The starting design is a 64-residue minibinder that lays two helices against its target, a CheW-like domain-containing protein from Eubacterium.

Target sequence: MEDQNRREILCFESGGKTYAAEFESIVEICFDTQLHSIPCQPSYFCGVYHYKGMVVPVVQLEEEEIPKNHAPVLLILQSGLYQFGIALQKEPCIQAVDEAEKTADASRKLSNGRAEEKAIYTQGNKIILLLDMEKTAESLVACP

Starting binder sequence: SAAAEMRRELRIPVYFLVRMLRRELREVKAGQGEESPEFREIARVLGEISPDGAEIFREAFNEL

A model of the two together, with the target as the first chain:
Amino acid sequence: MEDQNRREILCFESGGKTYAAEFESIVEICFDTQLHSIPCQPSYFCGVYHYKGMVVPVVQLEEEEIPKNHAPVLLILQSGLYQFGIALQKEPCIQAVDEAEKTADASRKLSNGRAEEKAIYTQGNKIILLLDMEKTAESLVACP
Amino acid sequence: SAAAEMRRELRIPVYFLVRMLRRELREVKAGQGEESPEFREIARVLGEISPDGAEIFREAFNEL
Repeated sequence: MEDQNRREILCFESGGKTYAAEFESIVEICFDTQLHSIPCQPSYFCGVYHYKGMVVPVVQLEEEEIPKNHAPVLLILQSGLYQFGIALQKEPCIQAVDEAEKTADASRKLSNGRAEEKAIYTQGNKIILLLDMEKTAESLVACP
Repeated sequence: SAAAEMRRELRIPVYFLVRMLRRELREVKAGQGEESPEFREIARVLGEISPDGAEIFREAFNEL
């Protein structure tokens, strides 16, 4: 019998914060990928990745020191028609969460302006920022 | 056809990219536009990734 209140999410570290993505949003996790640098990249932009004939813009959620034109880990995500990548230094991990661990304070926001959370889970001292993939994709294109 | 479907599917990622970079690309368009080294390098990179990438980039750039 499955527990209706438990679910698995993919957790990943960026800039000292723990983010998470729902599996429905994940296209692929790639390792040691080369990125194409282009002019006009904002500071959070890591480059462009060639994924199966498609152009995938790659960003960092939090600014970290990542080698130029390289992603040690690349998390390819999709929200509707929008596909983008997040460059990471560490491999993501699967984490089970329970709806009882969700933060009740709806006014609290811990993500930055490029990343939008849909839920926050607390497990002891660990805070997990579950991304709202649609709002995150919209934030990436909404402002300069 | 399969070719038309692939081209339509490529438009979305390229337009998404242009939207992410629109502040900087609007400055390029107001300046040298398609003659700029910035435009030409982006078009070159996208063309290497996908055969139609440079042309779709040009379309998206001109709609800014």

All structures and effects on binding described here are computed, and none has been measured.

The binder's first helix sets Phe16, Leu17, Met20 and Leu21 on a hydrophobic surface that includes target Phe45, Pro57, Phe84 and Leu140. Its second helix runs from target Pro39 and Cys40 toward target His50 and Val55. Each round modifies the parent sequence, meaning the best design so far, and substitutions always refer to the binder.

Assuming the binder acquires Arg23Glu/Glu38Ala/Ile42Trp in round 1, the complex is predicted to be less stable. Position 23 loses target Pro144, and position 38 loses target Cys40. Trp42 adds packing on target Ile38 and a hydrogen bond to the backbone of target Pro39, but binder Leu17 and Leu25 give up contacts nearby. The bulky ring may crowd its neighbours, though its effect is not isolated. The parent stays.

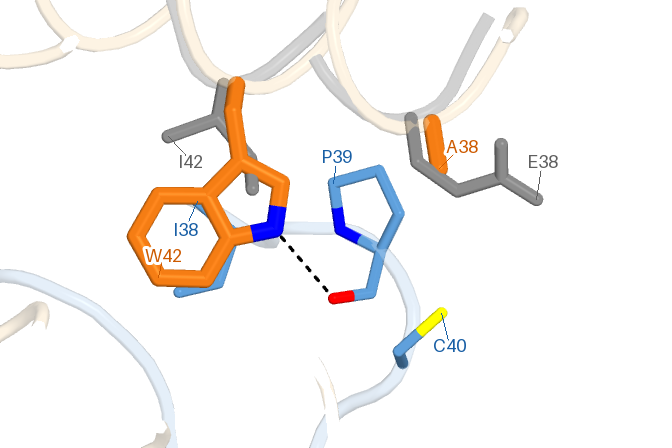
Ile42Trp and Glu38Ala beside target Ile38, Pro39 and Cys40, with old side chains gray, new ones orange and target residues blue. Here and below, any dashes link polar atoms that lie close in one sampled model; some don't hold up in repeat predictions, and the text doesn't count them.

If Arg23Leu is tested alone, as in round 2, it is expected to come out level with the parent sequence. Leucine finds no steady partner where arginine rested on target Pro144, suggesting that this contact is dispensable. The substitution is not kept.

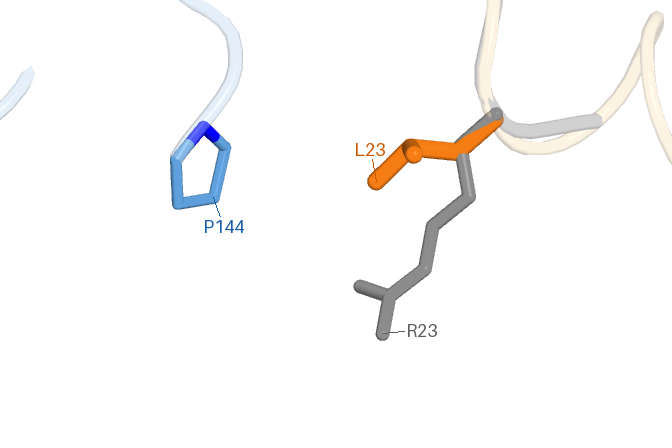
Arg23Leu near target Pro144.

Versus the parent sequence, Met20Leu/Leu21Glu/Leu46Val in round 3 is predicted to bind far worse and is dropped. The binder cannot be placed reliably, so its new contacts are unknown. Leu21 had covered target Pro42 and Phe45, where burying a charge could be costly, but the changes facing target Leu140 and Val55 may contribute.

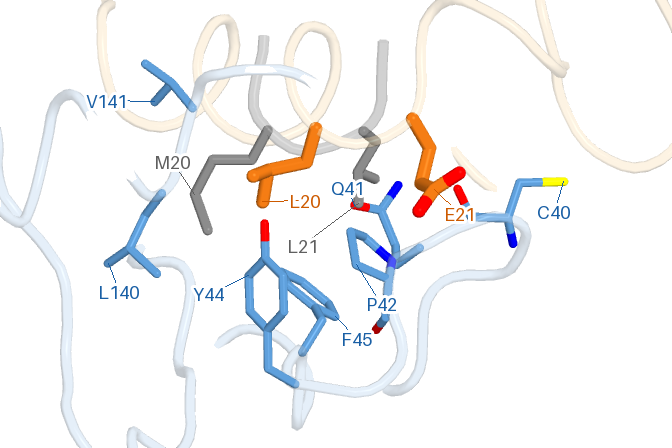
Met20Leu and Leu21Glu with target Pro42, Phe45 and Leu140.

In round 4, the modelled Glu9Lys/Glu35Lys/Ala43Val appears to leave the binder no better or worse at binding. Position 9 only grazes target Met54 with either charge, and positions 35 and 43 stay clear of the target. The parent is retained.

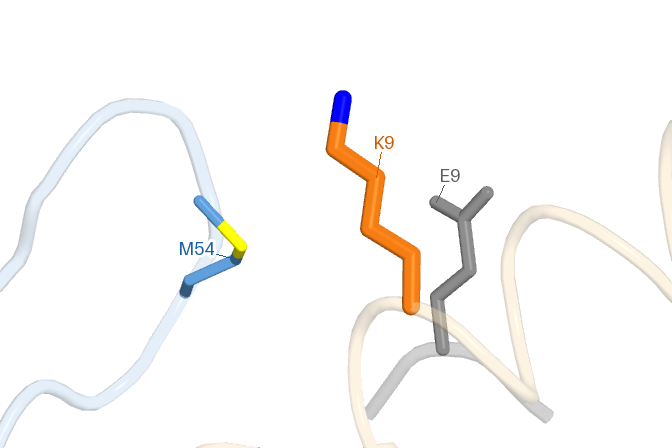
Glu9Lys near target Met54.

Round 5 brings Phe16His; relative to the parent, predicted binding is essentially unchanged. Histidine keeps target Tyr82 and Val141, loses target Pro57 and Phe84, and hydrogen-bonds to the backbone of target Gln83. That bond may offset the smaller ring's reduced packing. Phe16 stays.

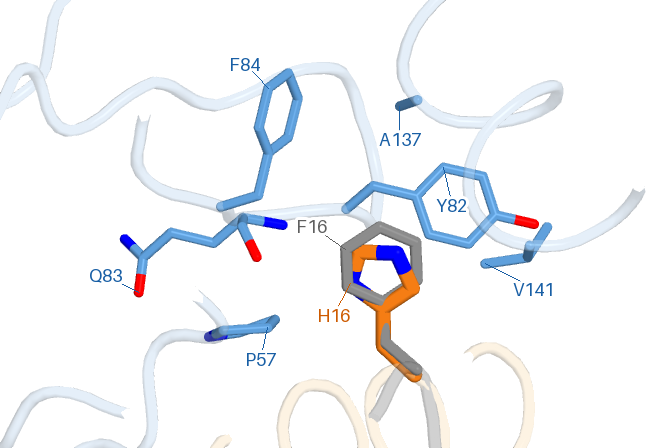
Phe16His among target Pro57, Tyr82, Gln83, Phe84 and Val141.

Assuming the binder acquires Arg22Tyr in round 6, the complex is expected to be about as stable as before. Arginine's hydrogen bonds to the backbone of target Val141 and Ala142 vanish, and tyrosine makes no lasting contact. Those bonds may be worth little because water competes for them. Arg22 remains.

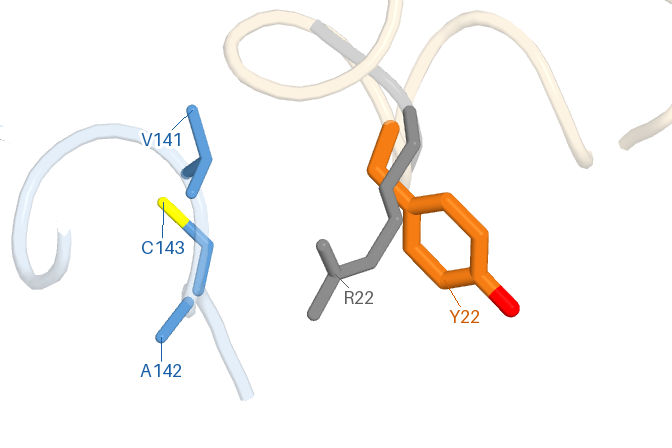
Arg22Tyr beside target Val141 and Ala142.

Tested in round 7, Glu9Leu is predicted to come out ahead, and it joins the parent sequence. Both side chains merely brush target Met54, so the contacts do not explain the gain. Replacing a carboxylate beside a nonpolar residue is one possible contribution.

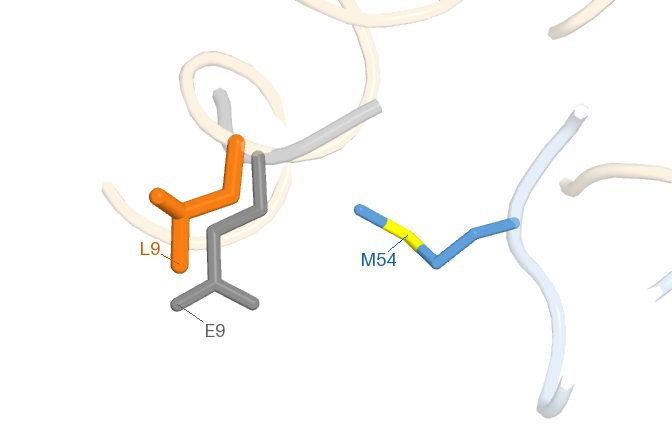
Glu9Leu near target Met54.

Versus this new parent, Pro13Gln/Met20Leu/Arg23Pro in round 8 is computed to bind better, and all three are carried forward. Pro13 had rested on target Met54 and Val55; Gln13 lies against target Gln83 and hydrogen-bonds to the backbone of target Val55 and Gln83, which proline's side chain cannot do. Leu20 keeps methionine's partners and adds target Val141, while Pro23 firms up a marginal contact with target Pro144. The new bonds are a plausible cause, but no substitution can take sole credit.

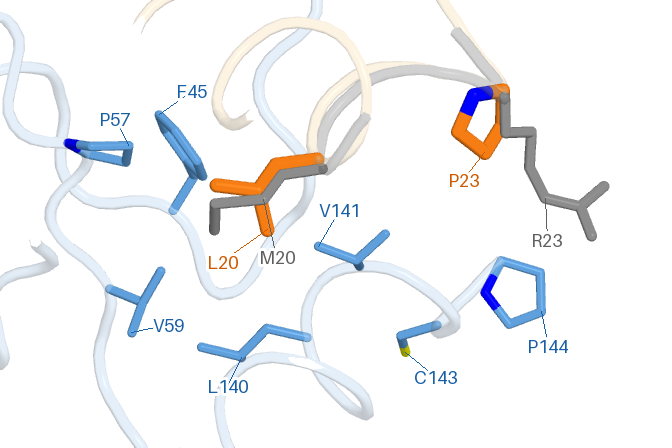
Met20Leu and Arg23Pro with target Phe45, Pro57, Leu140, Val141 and Pro144.

As modelled in round 9, Leu10Tyr/Phe16Tyr/Leu46Met leaves binding about the same and is not adopted. Tyr16 gives up target Phe84 for packing and a backbone hydrogen bond at target Ala137. Tyr10 adds target Gly53, and Met46 stays on target Val55. Binder Arg19 gains a salt bridge to target Glu138, while binder Met6 and Leu9 leave target Met54, so gains and losses may cancel.

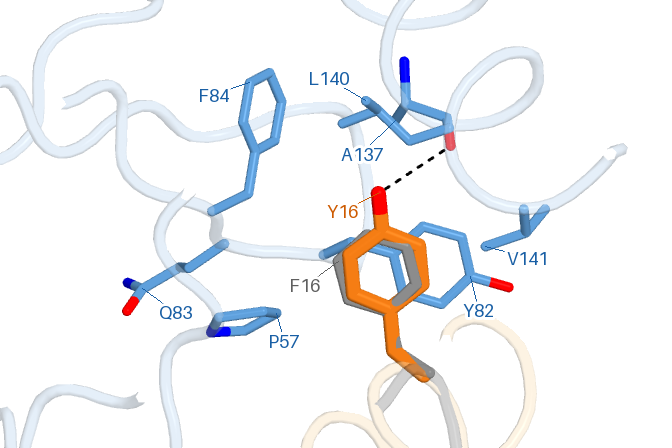
Phe16Tyr among target Pro57, Tyr82, Phe84 and Ala137.

Round 10 brings Phe16Ile/Glu38Ile/Ile49Leu; relative to the parent, predicted binding deteriorates sharply. No dependable arrangement of the complex emerges, and the set is discarded. Losing the ring against target Tyr82 and Phe84 could matter, as could reshaping position 49 against target His50 and Val55, but neither can be separated from the change at 38.

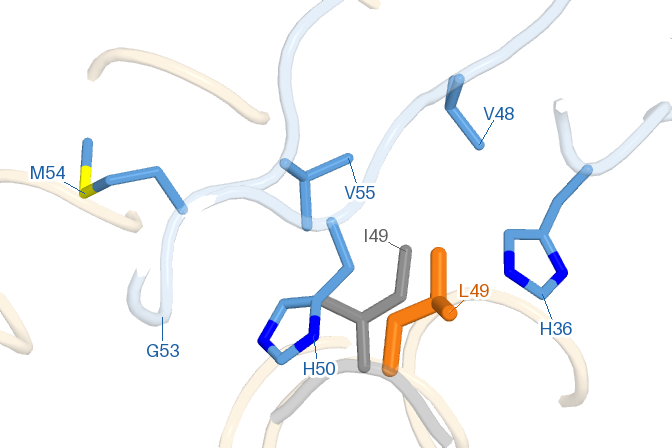
Ile49Leu beside target His36, His50 and Val55.

Assuming the binder acquires Leu9Lys/Leu10Ala/Phe16Tyr in round 11, the predicted complex is about as stable as before. Positions 9 and 10 loosen their hold on target Met54. Tyr16 again bonds to the backbone of target Ala137, and the salt bridge from binder Arg19 reappears. Close packing at 9 and 10 seems optional in this setting. The parent stands.

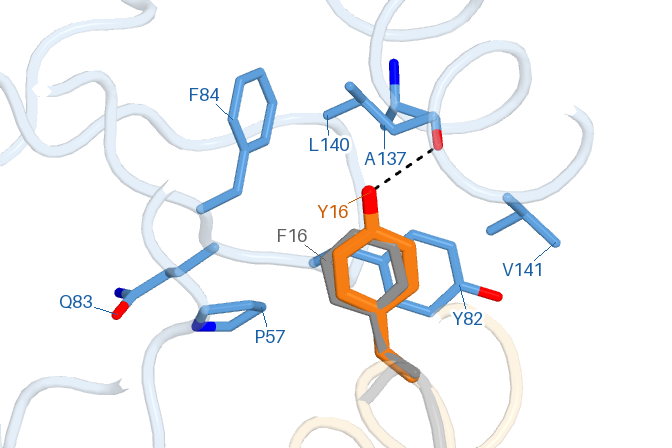
Phe16Tyr with target Tyr82, Ala137 and Val141.

If Leu10Phe/Val28Ser/Ile49Val is tested, as in round 12, it is expected to fall behind the parent, which is kept. Phe10 still meets target Met54, and position 28 remains marginal. The shorter Val49 keeps target His50 and gains target Gly53 but loses target His36 and Val55. Underfilling this site is a reasonable suspect, although binder Leu17 also loses target Val48 and Pro57.

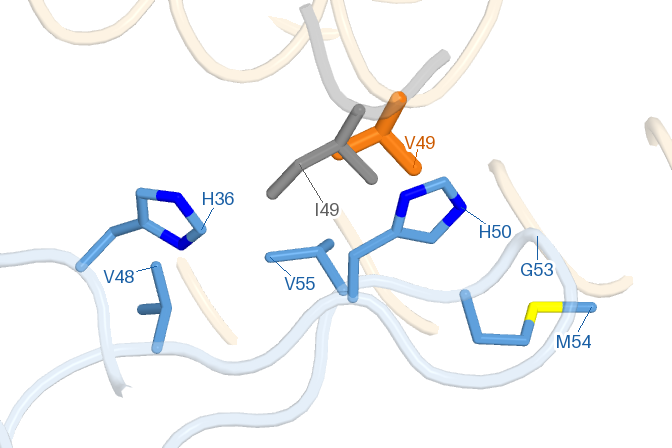
Ile49Val among target His36, His50, Gly53 and Val55.

Versus the parent, Phe16Glu/Glu24Ala/Ser50Thr in round 13 is predicted to bind worse and is set aside. Glu16 retains only target Tyr82, and binder Leu17 and Leu20 both lose target Pro57. Ala24 still meets target Cys40, and Thr50 only skims the surface. A carboxylate probably suits the hydrophobic site at 16 poorly, loosening the packing around it.

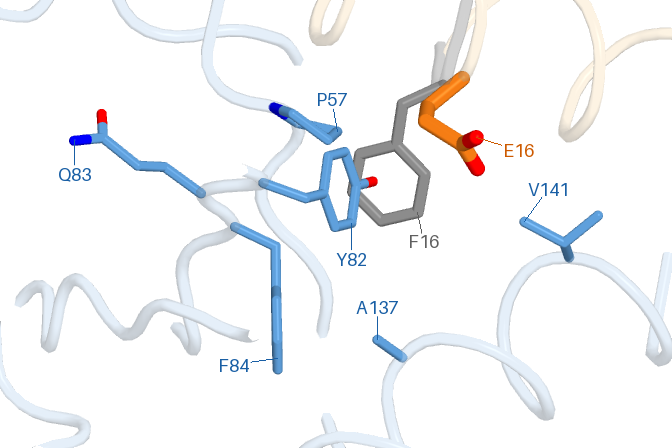
Phe16Glu among target Pro57, Tyr82, Phe84 and Val141.

In round 14, the modelled Leu9Glu/Gln13Pro/Leu20Ile appears to leave the binder far worse at binding, and it is rejected. Glu9 scarcely reaches target Met54, and Pro13 forfeits the hydrogen bonds to the target backbone. Ile20 trades target Val141 for target Tyr44, while binder Leu21 slips off target Phe45. Two earlier substitutions are undone here, so isoleucine's different branching cannot be blamed alone.

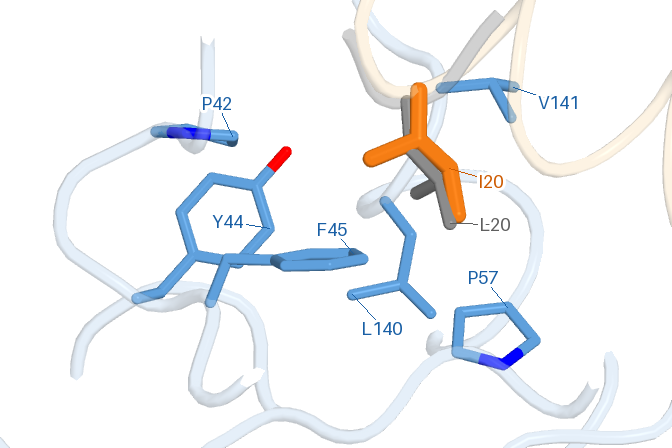
Leu20Ile with target Tyr44, Phe45, Pro57, Leu140 and Val141.

Round 15 brings Leu10Ala/Phe16Tyr/Pro23Arg; predicted binding holds roughly level with the parent, which stays. Ala10 draws back from target Met54, Tyr16 repeats its bond to target Ala137, and Arg23 meets target Pro144 as proline did. This suggests that Pro23 is not essential to the gain in round 8.

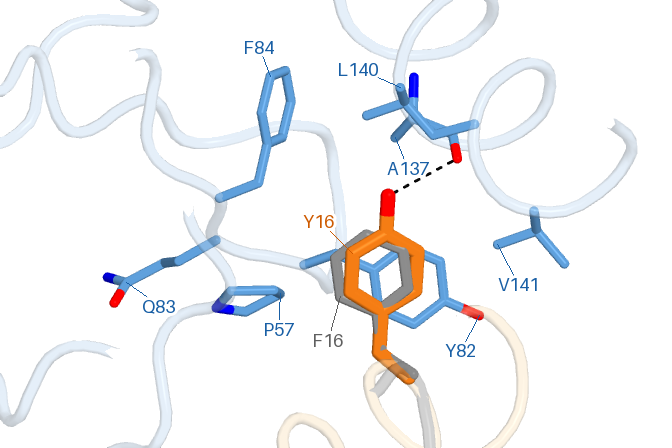
Phe16Tyr beside target Pro57, Tyr82 and Ala137.

Assuming the binder acquires Leu25Tyr in round 16, the computed stability of the complex is much as before. Leucine's packing against target Cys40 gives way to glancing contacts with target Ile38, Pro39 and Cys40. This position seems tolerant, and Leu25 is retained.

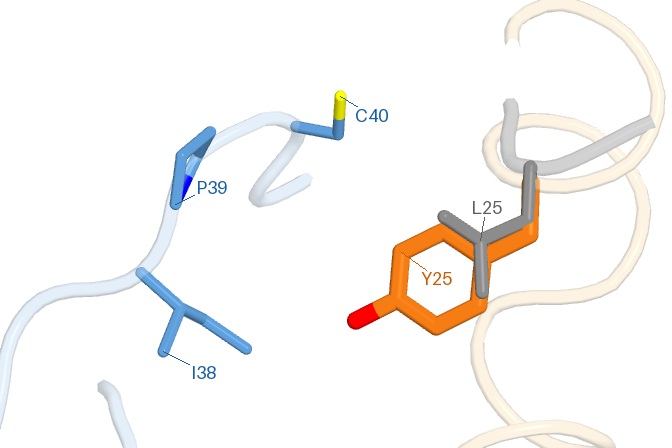
Leu25Tyr near target Ile38, Pro39 and Cys40.

Tested in round 17, Leu9Phe/Leu10Ile/Ile42Asp is predicted to come out far behind the parent and is dropped. Phe9 holds target Met54, while Ile10 only brushes it. Position 42 shifts from target Pro39 to target Ile38, which binder Leu17 no longer reaches. Aspartate puts a charge against nonpolar side chains and favors helices weakly, making it the likeliest cause, though it is not tested alone.

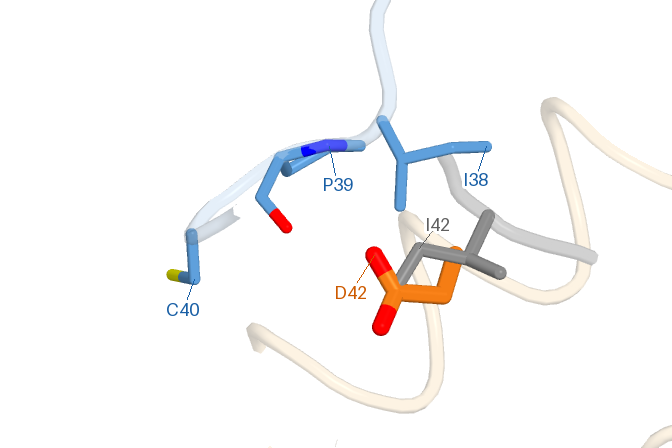
Ile42Asp beside target Ile38 and Pro39.

Versus the parent, Leu10Ala/Arg19Leu/Glu24Arg in round 18 is predicted to bind better, and the set is carried forward. Ala10 eases off target Met54, while Leu19 and Arg24 keep target Val141 and Cys40, respectively. Binder Gln13 gains packing on target Met54 and Val55, and binder Phe16 reaches target Ala137, though some other contacts lapse. Leucine may suit the nonpolar valine better than arginine does, but the gain belongs to the combination.

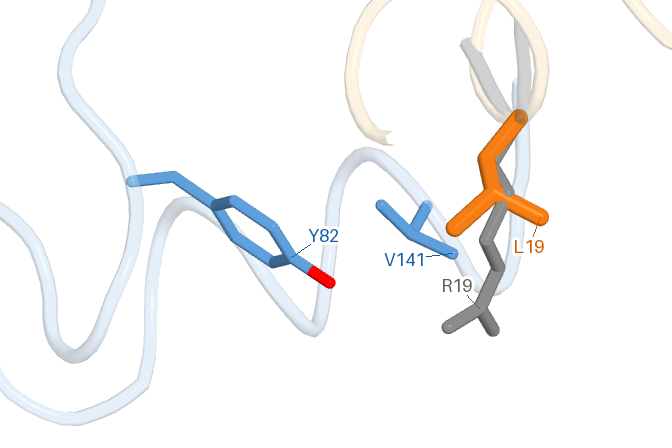
Arg19Leu with target Tyr82 and Val141.

As modelled in round 19, Leu9Phe appears to make the binder no better or worse at binding. The ring touches target Met54 more lightly than leucine does, and binder Ser50 loses a hydrogen bond to the backbone of target Gly53. Extra bulk brings no evident benefit, so Leu9 stays.

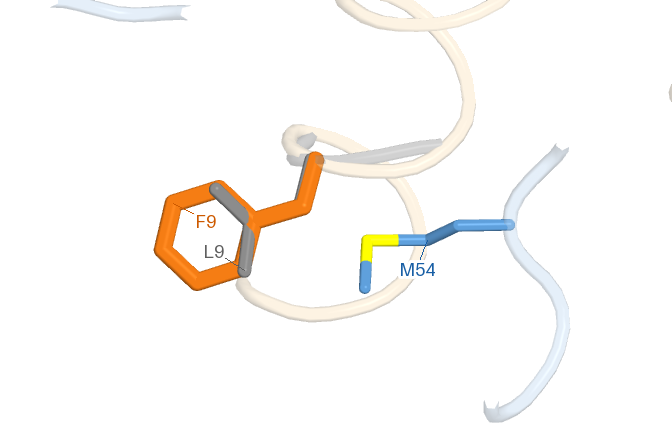
Leu9Phe near target Met54.

The best design overall is the one from round 18, carrying Glu9Leu/Leu10Ala/Pro13Gln/Arg19Leu/Met20Leu/Arg23Pro/Glu24Arg. It is predicted to bind far better than the starting design, with a confidently modelled interface.

Final binder sequence: SAAAEMRRLARIQVYFLVLLLRPRLREVKAGQGEESPEFREIARVLGEISPDGAEIFREAFNEL

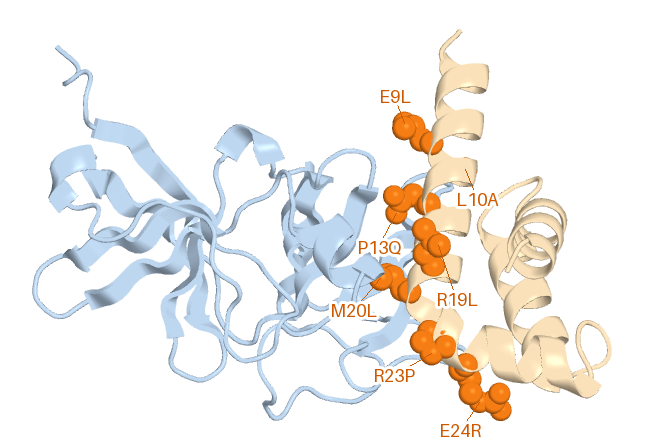
The whole final complex, with the target pale blue, the binder pale orange and side chains that differ from the start as orange spheres.

The predictions favor a hydrophobic face at binder positions 16, 17, 20 and 21, covering target Ile38, Phe45, Pro57, Leu140 and Val141. Position 16 does best with a ring: phenylalanine, histidine and tyrosine fare similarly. Leucine serves at the other three. Beside this face, the favored combinations place glutamine at 13, bonding to the backbone of target Val55 and Gln83, and leucine at 19, against target Val141. Leucine over glutamate at 9 is the only gain isolated by a single substitution. On the second helix, the predictions favor keeping Ile42 on target Pro39 and Ile49 against target His50 and Val55.

Binder positions 10, 22, 23 and 25 look permissive, and an added hydrogen bond or salt bridge does not reliably improve predicted binding. The predictions argue against acidic residues at 16, 21 and 42, and more tentatively against isoleucine at 16, tryptophan at 42, valine or leucine at 49, and a return to proline at 13. Each of these cautions rests on substitutions made in combination, and the most consistent is to keep negative charge off the hydrophobic face.